# Binder mutations against CutA

The target is the bacterial divalent-cation tolerance protein CutA.

Target sequence: MATVMLYVTTRDREEAVRIASTLVEERLIACGNVIDGMESVYWWNGKIEQSKEAILIAKTDRRNIELVTARVVELHTYEKPCVIAVPIEAGHSDYLTWVQRESTAWDDGRVG

Starting minibinder: SPYEGMSPSERQKARFFRLAGIVVTKLEEEGEDSELLRAMLRAYKAGDADELIALFKEWVDQQ

Folding the sequences together gives this model.
């Protein structure tokens, strides 16, 4: 039984909330945490860019990584969005069990 | 709406089928070639959601 955190960056808070809400509704993730006010600094076309972004941290079953990634790319306004998975090494077992139970996108017993 | 007239269960299968299709198509584009991938692509092209679900579960368990 394994869970992951997905780290996603978005253009703004509103996009992060929209993506999180859709993923939860579709049972692809158990929850999404949105953090506004991130400063991003990176190389782009030979030039250092700086922009304000938001963070979406999603928690889901490890087996959903590919499906969630595909869905985030569809929903995202960026051409090459940051969507990366970080394994959850350990945690409160009741919470991690809840994460897996709520992220069963392919188990139709949980969708409406 | 692409889901008009569908039950919740039918909508969930339709969403899964579409997303799984995106994943398997991308794997093929990235050069993966296995019997399981070919079977998933056949199920996707045939519109066979039940078969794709079963094969995709098998594929994910191997990762």
């Amino acid at each position: 039984m394994a869970t992951v955190m997905l780290y996603v960056t978005t253009r703004d808070r509103e996009e992060a909330v929209r993506i999180a809400s859709t993923l939860v509704e579709e049972r692809l993730i158990a929850c999404g945490n949105v953090i506004d006010g991130m400063e991003s600094v990176y190389w782009w076309n030979g030039k250092i860019e700086q922009s304000k972004e938001a963070i979406l941290i999603a928690k889901t079953d490890r087996r959903n990584i590919e499906l969630v990634t595909a869905r985030v790319v569809e929903l995202h306004t960026y051409e090459k969005p940051c969507v990366i998975a970080v394994p959850i090494e350990a945690g409160h077992s009741d919470y991690l069990t809840w994460v897996q139970r709520e992220s069963t996108a392919w188990d139709d017993g949980r969708v409406g | 709406s692409p889901y008009e007239g569908m039950s919740p269960s039918e909508r969930q299968k339709a969403r899964f089928f579409r997303l799984a299709g995106i994943v398997v198509t991308k794997l093929e584009e990235e050069g993966e070639d296995s019997e399981l991938l070919r079977a998933m692509l056949r199920a996707y092209k045939a519109g066979d959601a039940d078969e794709l679900i079963a094969l995709f579960k098998e594929w994910v368990d191997q990762q």

Nothing here is measured; every structure and every effect on binding is a computed prediction.

## Design 1: V60Q

V60Q makes predicted binding stronger. In binder helix 3, Val60 rests against target Arg63 and Trp106. Gln60 gives up Trp106, stays against Arg63 and hydrogen-bonds to its backbone, which may suit a partly polar site. Binder Phe16 also gains contact with target Ala105. This design becomes the template.

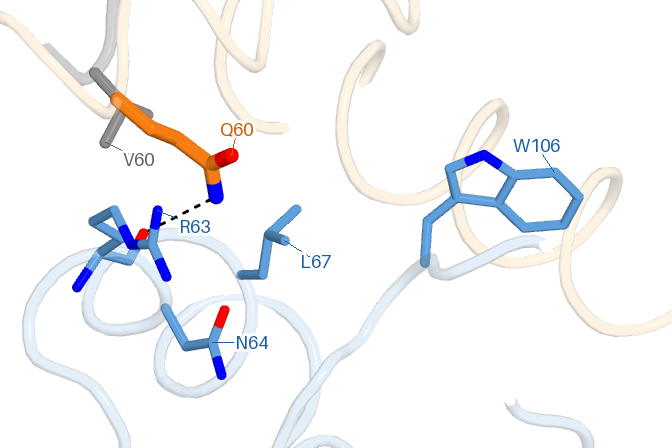
V60Q near target Arg63 and Trp106, with the old side chain gray, the new one orange and target residues blue. Here and below, any dashes link polar atoms that lie close in one sampled model; the text counts only contacts that most of the models share.

## Design 2: Q60R and Q63Y

The computed verdict on Q60R with Q63Y is strongly detrimental. Binder Arg60 adds a salt bridge to target Glu66 and a hydrogen bond to the Arg62 backbone, while binder Tyr63, at the chain's end, keeps its backbone bond to Arg62. However, binder Asp61 loses its salt bridge to target Arg63. Crowding is possible, but neither mutation is tested alone.

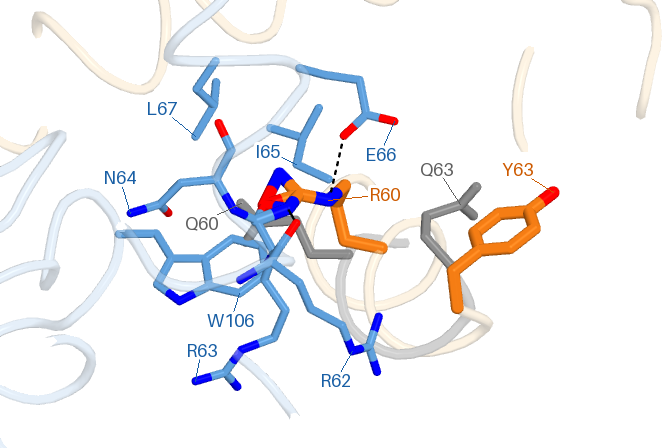
Q60R and Q63Y beside target Arg62, Arg63 and Glu66.

## Design 3: F16W

Introducing F16W is expected to lower binding. Phe16, in binder helix 1, touches target Leu67, Ala105 and Trp106, whereas Trp16 meets only Trp106. The larger ring may fit this hydrophobic patch poorly.

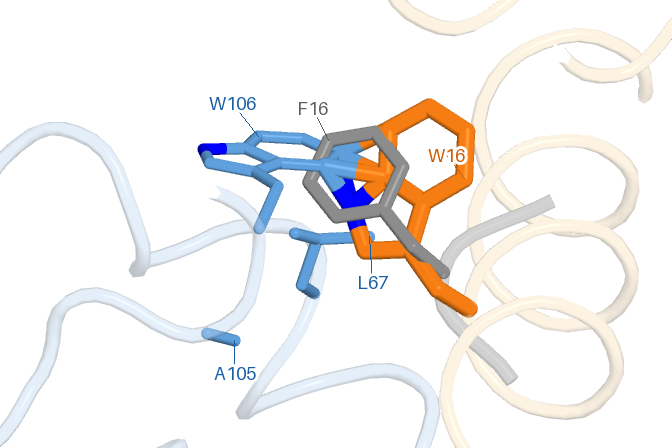
F16W with target Leu67, Ala105 and Trp106.

## Design 4: Q12K and Q60A

The Q12K, Q60A variant shows no real predicted gain or loss. In binder helix 1, Lys12 trades glutamine's hydrogen bond to the target Ala105 backbone for bonds to the Thr104 and Arg110 backbones. Binder Ala60 still touches target Arg63 but cannot make glutamine's hydrogen bond. Either that bond is dispensable or the mutations offset each other. The template stays.

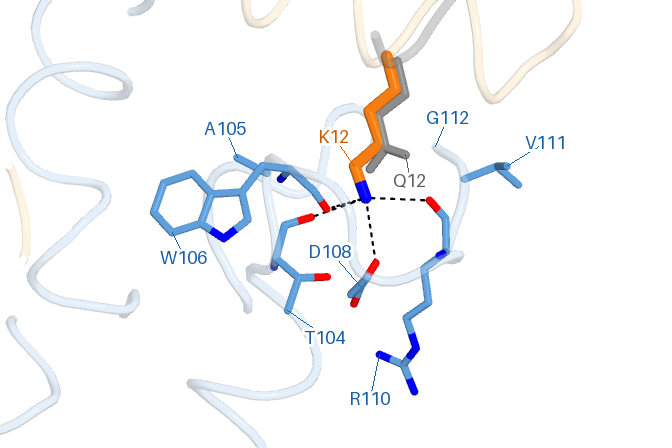
Q12K beside target Thr104, Ala105, Trp106 and Arg110.

## Design 5: W59K

With the template as the baseline, W59K sharply lowers predicted affinity. Trp59, in binder helix 3, lies against target Glu66. Lys59 makes no lasting contact despite its complementary charge, and binder Gln63 loses its backbone bond to target Arg62. The broad ring seems to matter more than a possible charge pair.

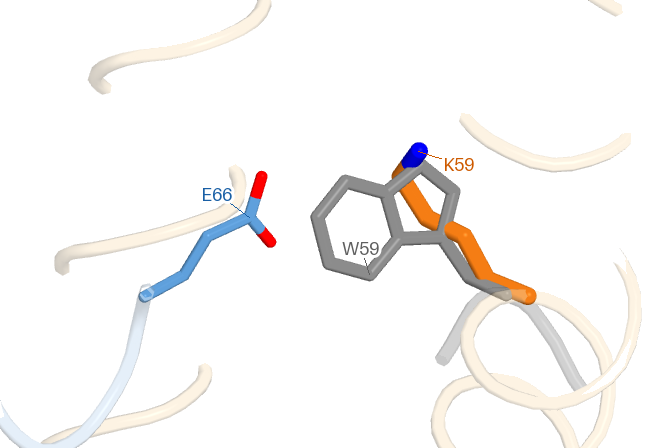
W59K next to target Glu66.

## Design 6: F16I

Against the template, F16I is predicted to leave binding about unchanged, so it is not adopted. Binder Ile16 keeps target Trp106 but loses Leu67 and Ala105, and binder Val23 also leaves Leu67. Binder Gln12 gains a hydrogen bond to the target Glu26 backbone. Trp16 loses the same partners as Ile16, so its penalty more likely reflects bulk.

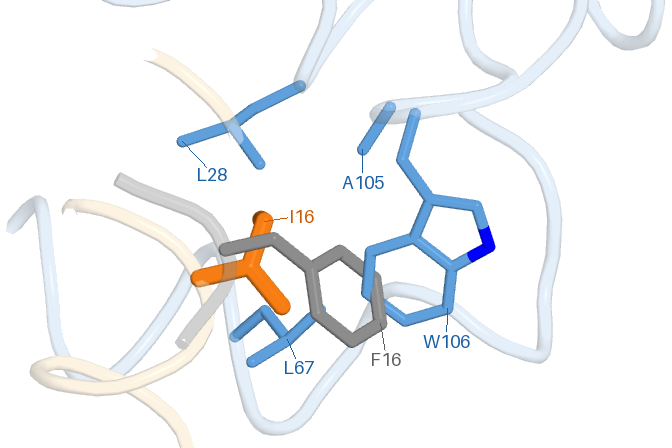
F16I among target Leu28, Leu67, Ala105 and Trp106.

## Design 7: L19F and K57E

L19F with K57E makes predicted binding much weaker. In the template, Leu19 of binder helix 1 sits against target Leu28 and Arg71, and Lys57 of helix 3 touches target Trp106 and hydrogen-bonds to its backbone. The variant cannot be placed reliably, so its contacts are unknown. The ring may crowd the site, or the glutamate may be repelled by the target's acidic loop.

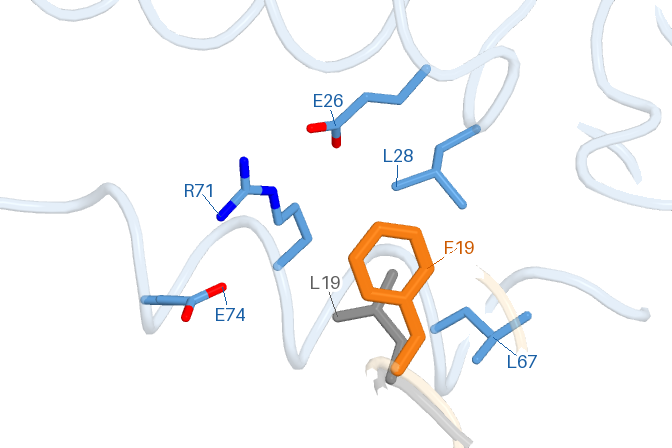
L19F near target Leu28, Leu67 and Arg71.

## Design 8: L19E and W59R

For L19E with W59R, the modelled verdict is severely detrimental. No dependable binding arrangement emerges. Binder Glu19 would bring charge toward the hydrophobic target Leu28, and binder Arg59 removes the ring that covers target Glu66. Design 5 suggests that losing the ring could be enough, so the cost of Glu19 is unresolved.

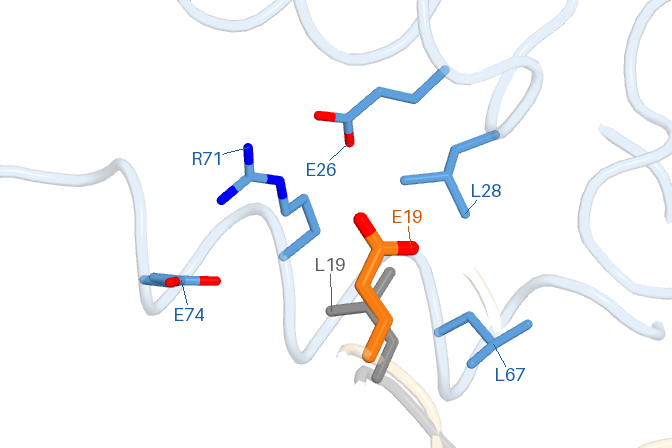
L19E near target Leu28, Arg71 and Glu74.

## Design 9: Q12K

Introducing Q12K alone should leave predicted binding essentially intact. Binder Lys12 exchanges target Ala105 and Trp106 for a salt bridge to Asp108, a hydrogen bond to the Arg110 backbone and contact with Gly112. This loop appears to offer comparable alternatives to a long polar side chain. Read with design 4, the result suggests that Q60A is also roughly neutral. The template keeps Gln12.

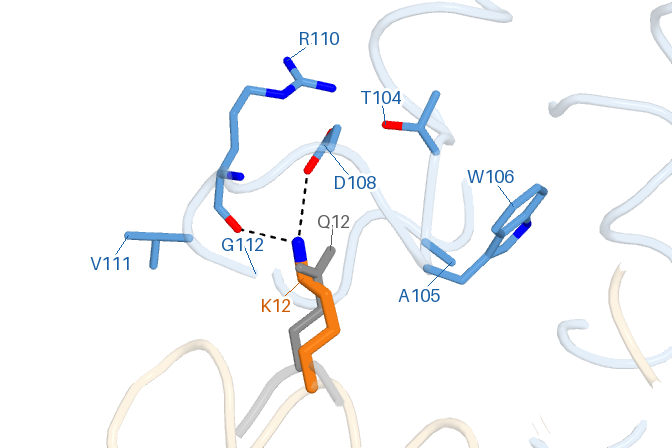
Q12K with target Trp106, Asp108, Arg110 and Gly112.

## Design 10: V23Q

The V23Q variant is one to drop, as it is predicted to bind far worse. Val23, in binder helix 1, touches target Glu66 and Leu67; Gln23 keeps only Glu66. Design 6 loses that Leu67 contact without penalty, so the likelier problem is a longer, polar side chain in a snug site.

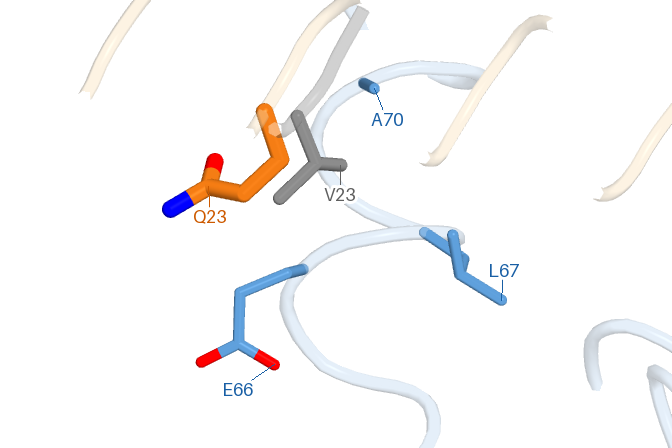
V23Q facing target Glu66, Leu67 and Ala70.

## Design 11: Q12L and R15Y

Relative to the template, Q12L with R15Y greatly lowers computed affinity. The modelled placement is too uncertain to assign contacts. Binder Leu12 cannot make glutamine's hydrogen bond to the target Ala105 backbone, and binder Tyr15, also in helix 1, removes a positive charge beside target Glu26. Either loss could matter.

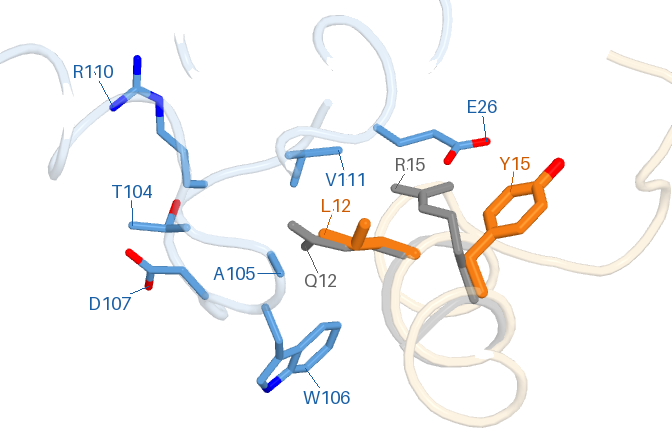
Q12L and R15Y, with the variant laid onto the earlier design's pose, near target Glu26, Ala105 and Trp106.

## Design 12: R18D and F56Y

R18D with F56Y is predicted to give a poorer binder than the template. Arg18, in binder helix 1, forms a salt bridge with target Glu74, although it also lies near the positive Arg71. Asp18 holds no persistent contact. In helix 3, Tyr56 touches target Leu67 as Phe56 does, and binder Leu19 now reaches Leu67 too. The lost salt bridge is the more plausible cause.

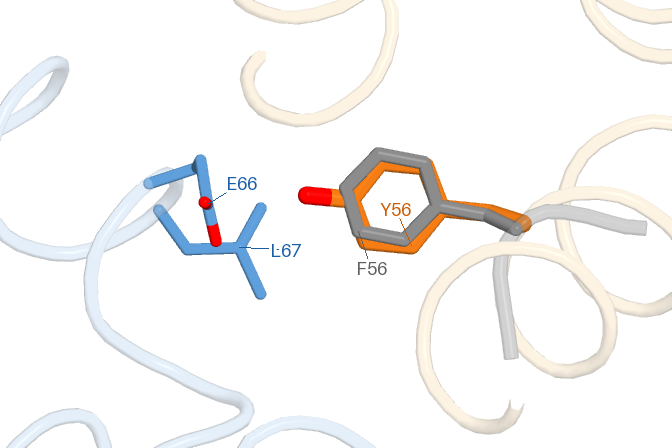
F56Y beside target Glu66 and Leu67.

## Design 13: F16L and K57R

F16L with K57R makes little difference to predicted binding, and the template stands. Binder Leu16 keeps target Ala105 and Trp106 but loses Leu67. Binder Arg57 stays against Trp106 without lysine's hydrogen bond to its backbone. Both mutations preserve the side chain's character, hydrophobic or positive, which may explain the tolerance.

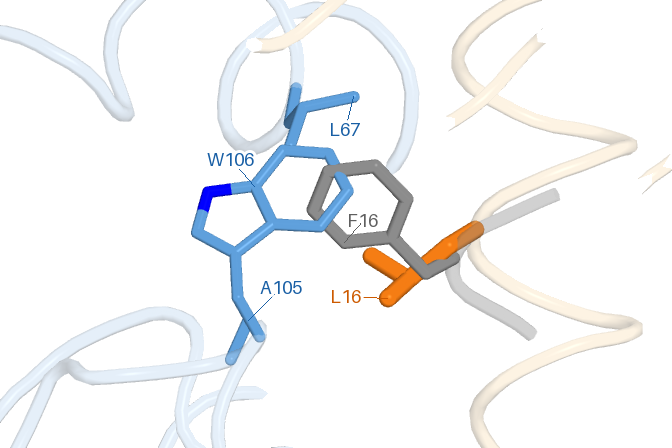
F16L with target Leu67, Ala105 and Trp106.

## Design 14: F56Y and Q60A

The computed verdict on F56Y with Q60A is beneficial, and this design becomes the template. Binder Tyr56 keeps target Leu67, and binder Ala60 keeps target Arg63 without the hydrogen bond. The new contacts lie elsewhere: binder Ser9 hydrogen-bonds to target Asp107, binder Lys57 forms a salt bridge with target Asp108, and binder Leu19 reaches Leu67. Binder Gln12 loses its bond to the target Ala105 backbone. The binder may seat slightly differently, but neither mutation can take the credit alone.

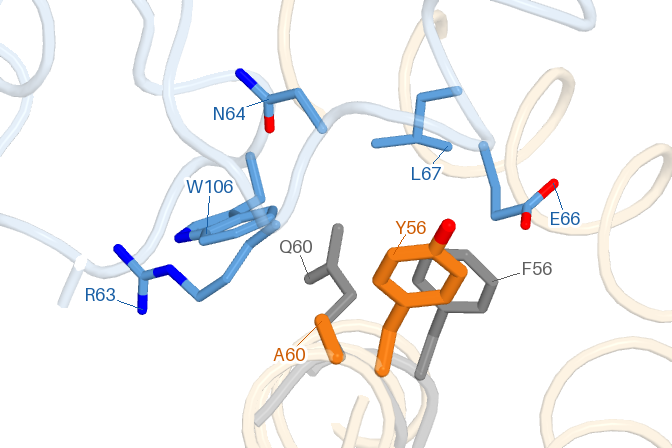
Q60A and F56Y near target Arg63, Glu66, Leu67 and Trp106.

## Design 15: R18M

Introducing R18M is expected to lower binding substantially. Binder Met18 forms no stable contact, giving up the salt bridge to target Glu74, and binder Ser9 loses target Asp107. With design 12, this suggests that attraction to Glu74 outweighs any repulsion from target Arg71.

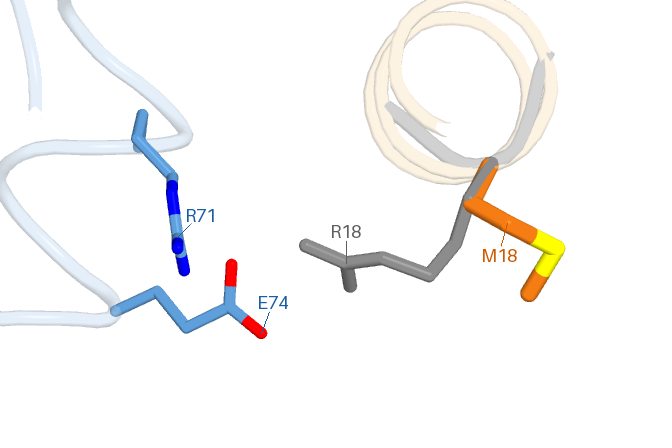
R18M opposite target Arg71 and Glu74.

## Design 16: A60M

The A60M variant is discarded, with far worse predicted binding. Binder Met60 keeps target Arg63 and adds Trp106, but binder Ser9, Phe16 and Leu19 lose target Asp107, Ala105 and Leu67, respectively. Reaching toward Trp106 may disturb the fit of helix 1. The starting Val60 also touches Trp106, whereas the better-faring Gln60 and Ala60 do not.

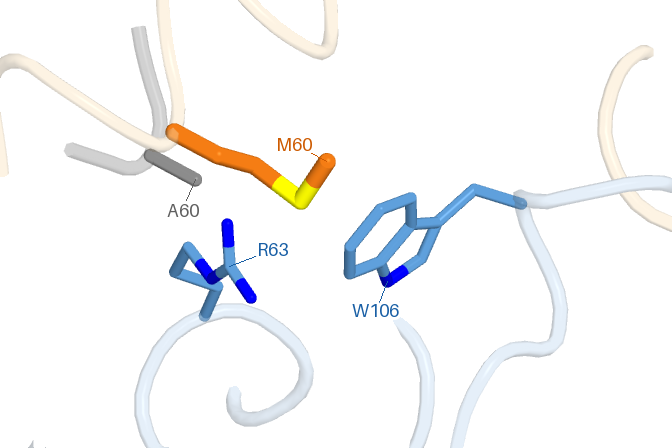
A60M with target Arg63 and Trp106.

## Design 17: V23M and K57Y

Taking the template as the baseline, V23M with K57Y lowers predicted affinity. Binder Met23 retains target Glu66 but loses Leu67, as Gln23 does. Binder Tyr57 trades target Trp106 and the Asp108 salt bridge for Arg63 and Val111, and the Ser9 hydrogen bond disappears. New backbone bonds from binder Gln12 and Arg15 to target Ala105 and Glu26 apparently do not compensate. Either mutation could be responsible.

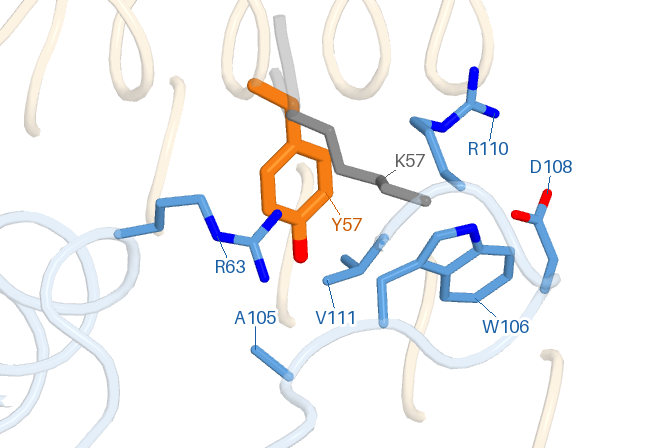
K57Y among target Arg63, Trp106, Asp108 and Val111.

## Design 18: F16M and I53P

Against the template, F16M with I53P is predicted to leave a poorer binder. Binder Met16 keeps phenylalanine's partners, and binder Pro53 touches target Trp106 as Ile53 does, so these contacts do not explain the decline. Proline lacks a backbone NH and may distort helix 3, though its effect is not isolated. Binder Ser9 again loses target Asp107.

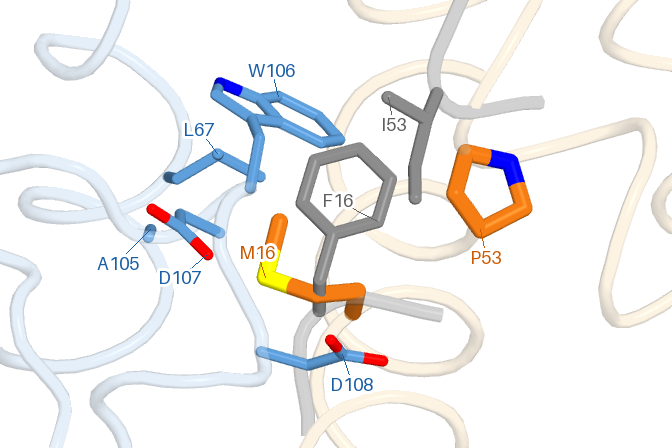
F16M and I53P near target Leu67, Ala105 and Trp106.

## Design 19: V23R

V23R makes predicted binding far weaker. Binder Val23 fits against target Glu66 and Leu67, but the arginine variant yields no trustworthy complex. Although arginine could in principle pair with Glu66, this result joins Gln23 and Met23 in suggesting little room for a long side chain.

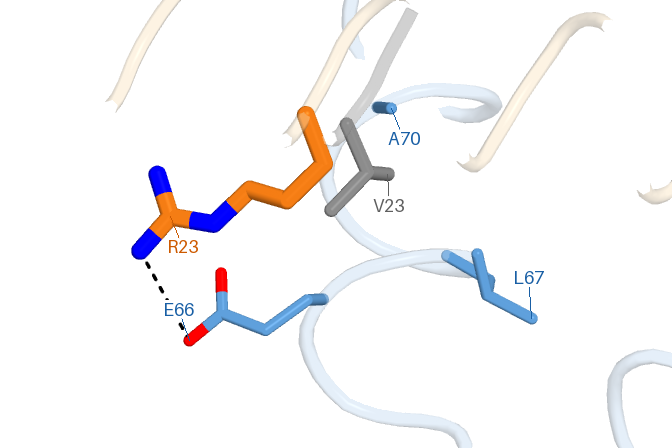
V23R facing target Glu66, Leu67 and Ala70.

## The final template

Design 14 is the best overall, differing from the start by F56Y and V60A. It is predicted to bind far better than the starting minibinder, with a confidently modelled interface.

Final sequence: SPYEGMSPSERQKARFFRLAGIVVTKLEEEGEDSELLRAMLRAYKAGDADELIALYKEWADQQ

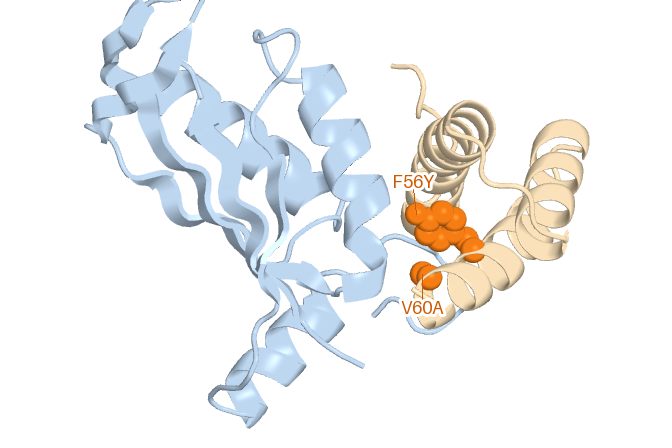
The final complex, with the target pale blue, the binder pale orange and the side chains that differ from the start as orange spheres.

## What CutA wants from a binder

The predictions favor hydrophobic side chains from binder helices 1 and 3 covering target Leu28, Leu67 and Trp106. Binder position 16 accepts phenylalanine or isoleucine, and probably leucine, while tryptophan fares worse. Position 23 favors compact valine, and position 59 favors tryptophan against target Glu66. Leu19 and Ile53 are best retained, though they are only changed alongside other mutations. The best combination in helix 3 is Tyr56 against target Leu67 with a small Ala60 against target Arg63.

Around this core, the models favor binder Arg18 paired with target Glu74, a positive residue at 57 near target Trp106 and Asp108, and glutamine or lysine at 12 to hydrogen-bond with the target's loop. The best design also links binder Ser9 to target Asp107 and binder Asp61 to target Arg63.

The predictions argue against long side chains at 23, methionine at 60, losing the charge at 18 and, less certainly, arginine at 60 or proline in helix 3. They also discourage trading a well-fitting hydrophobic residue for a charge merely because an opposite charge lies nearby.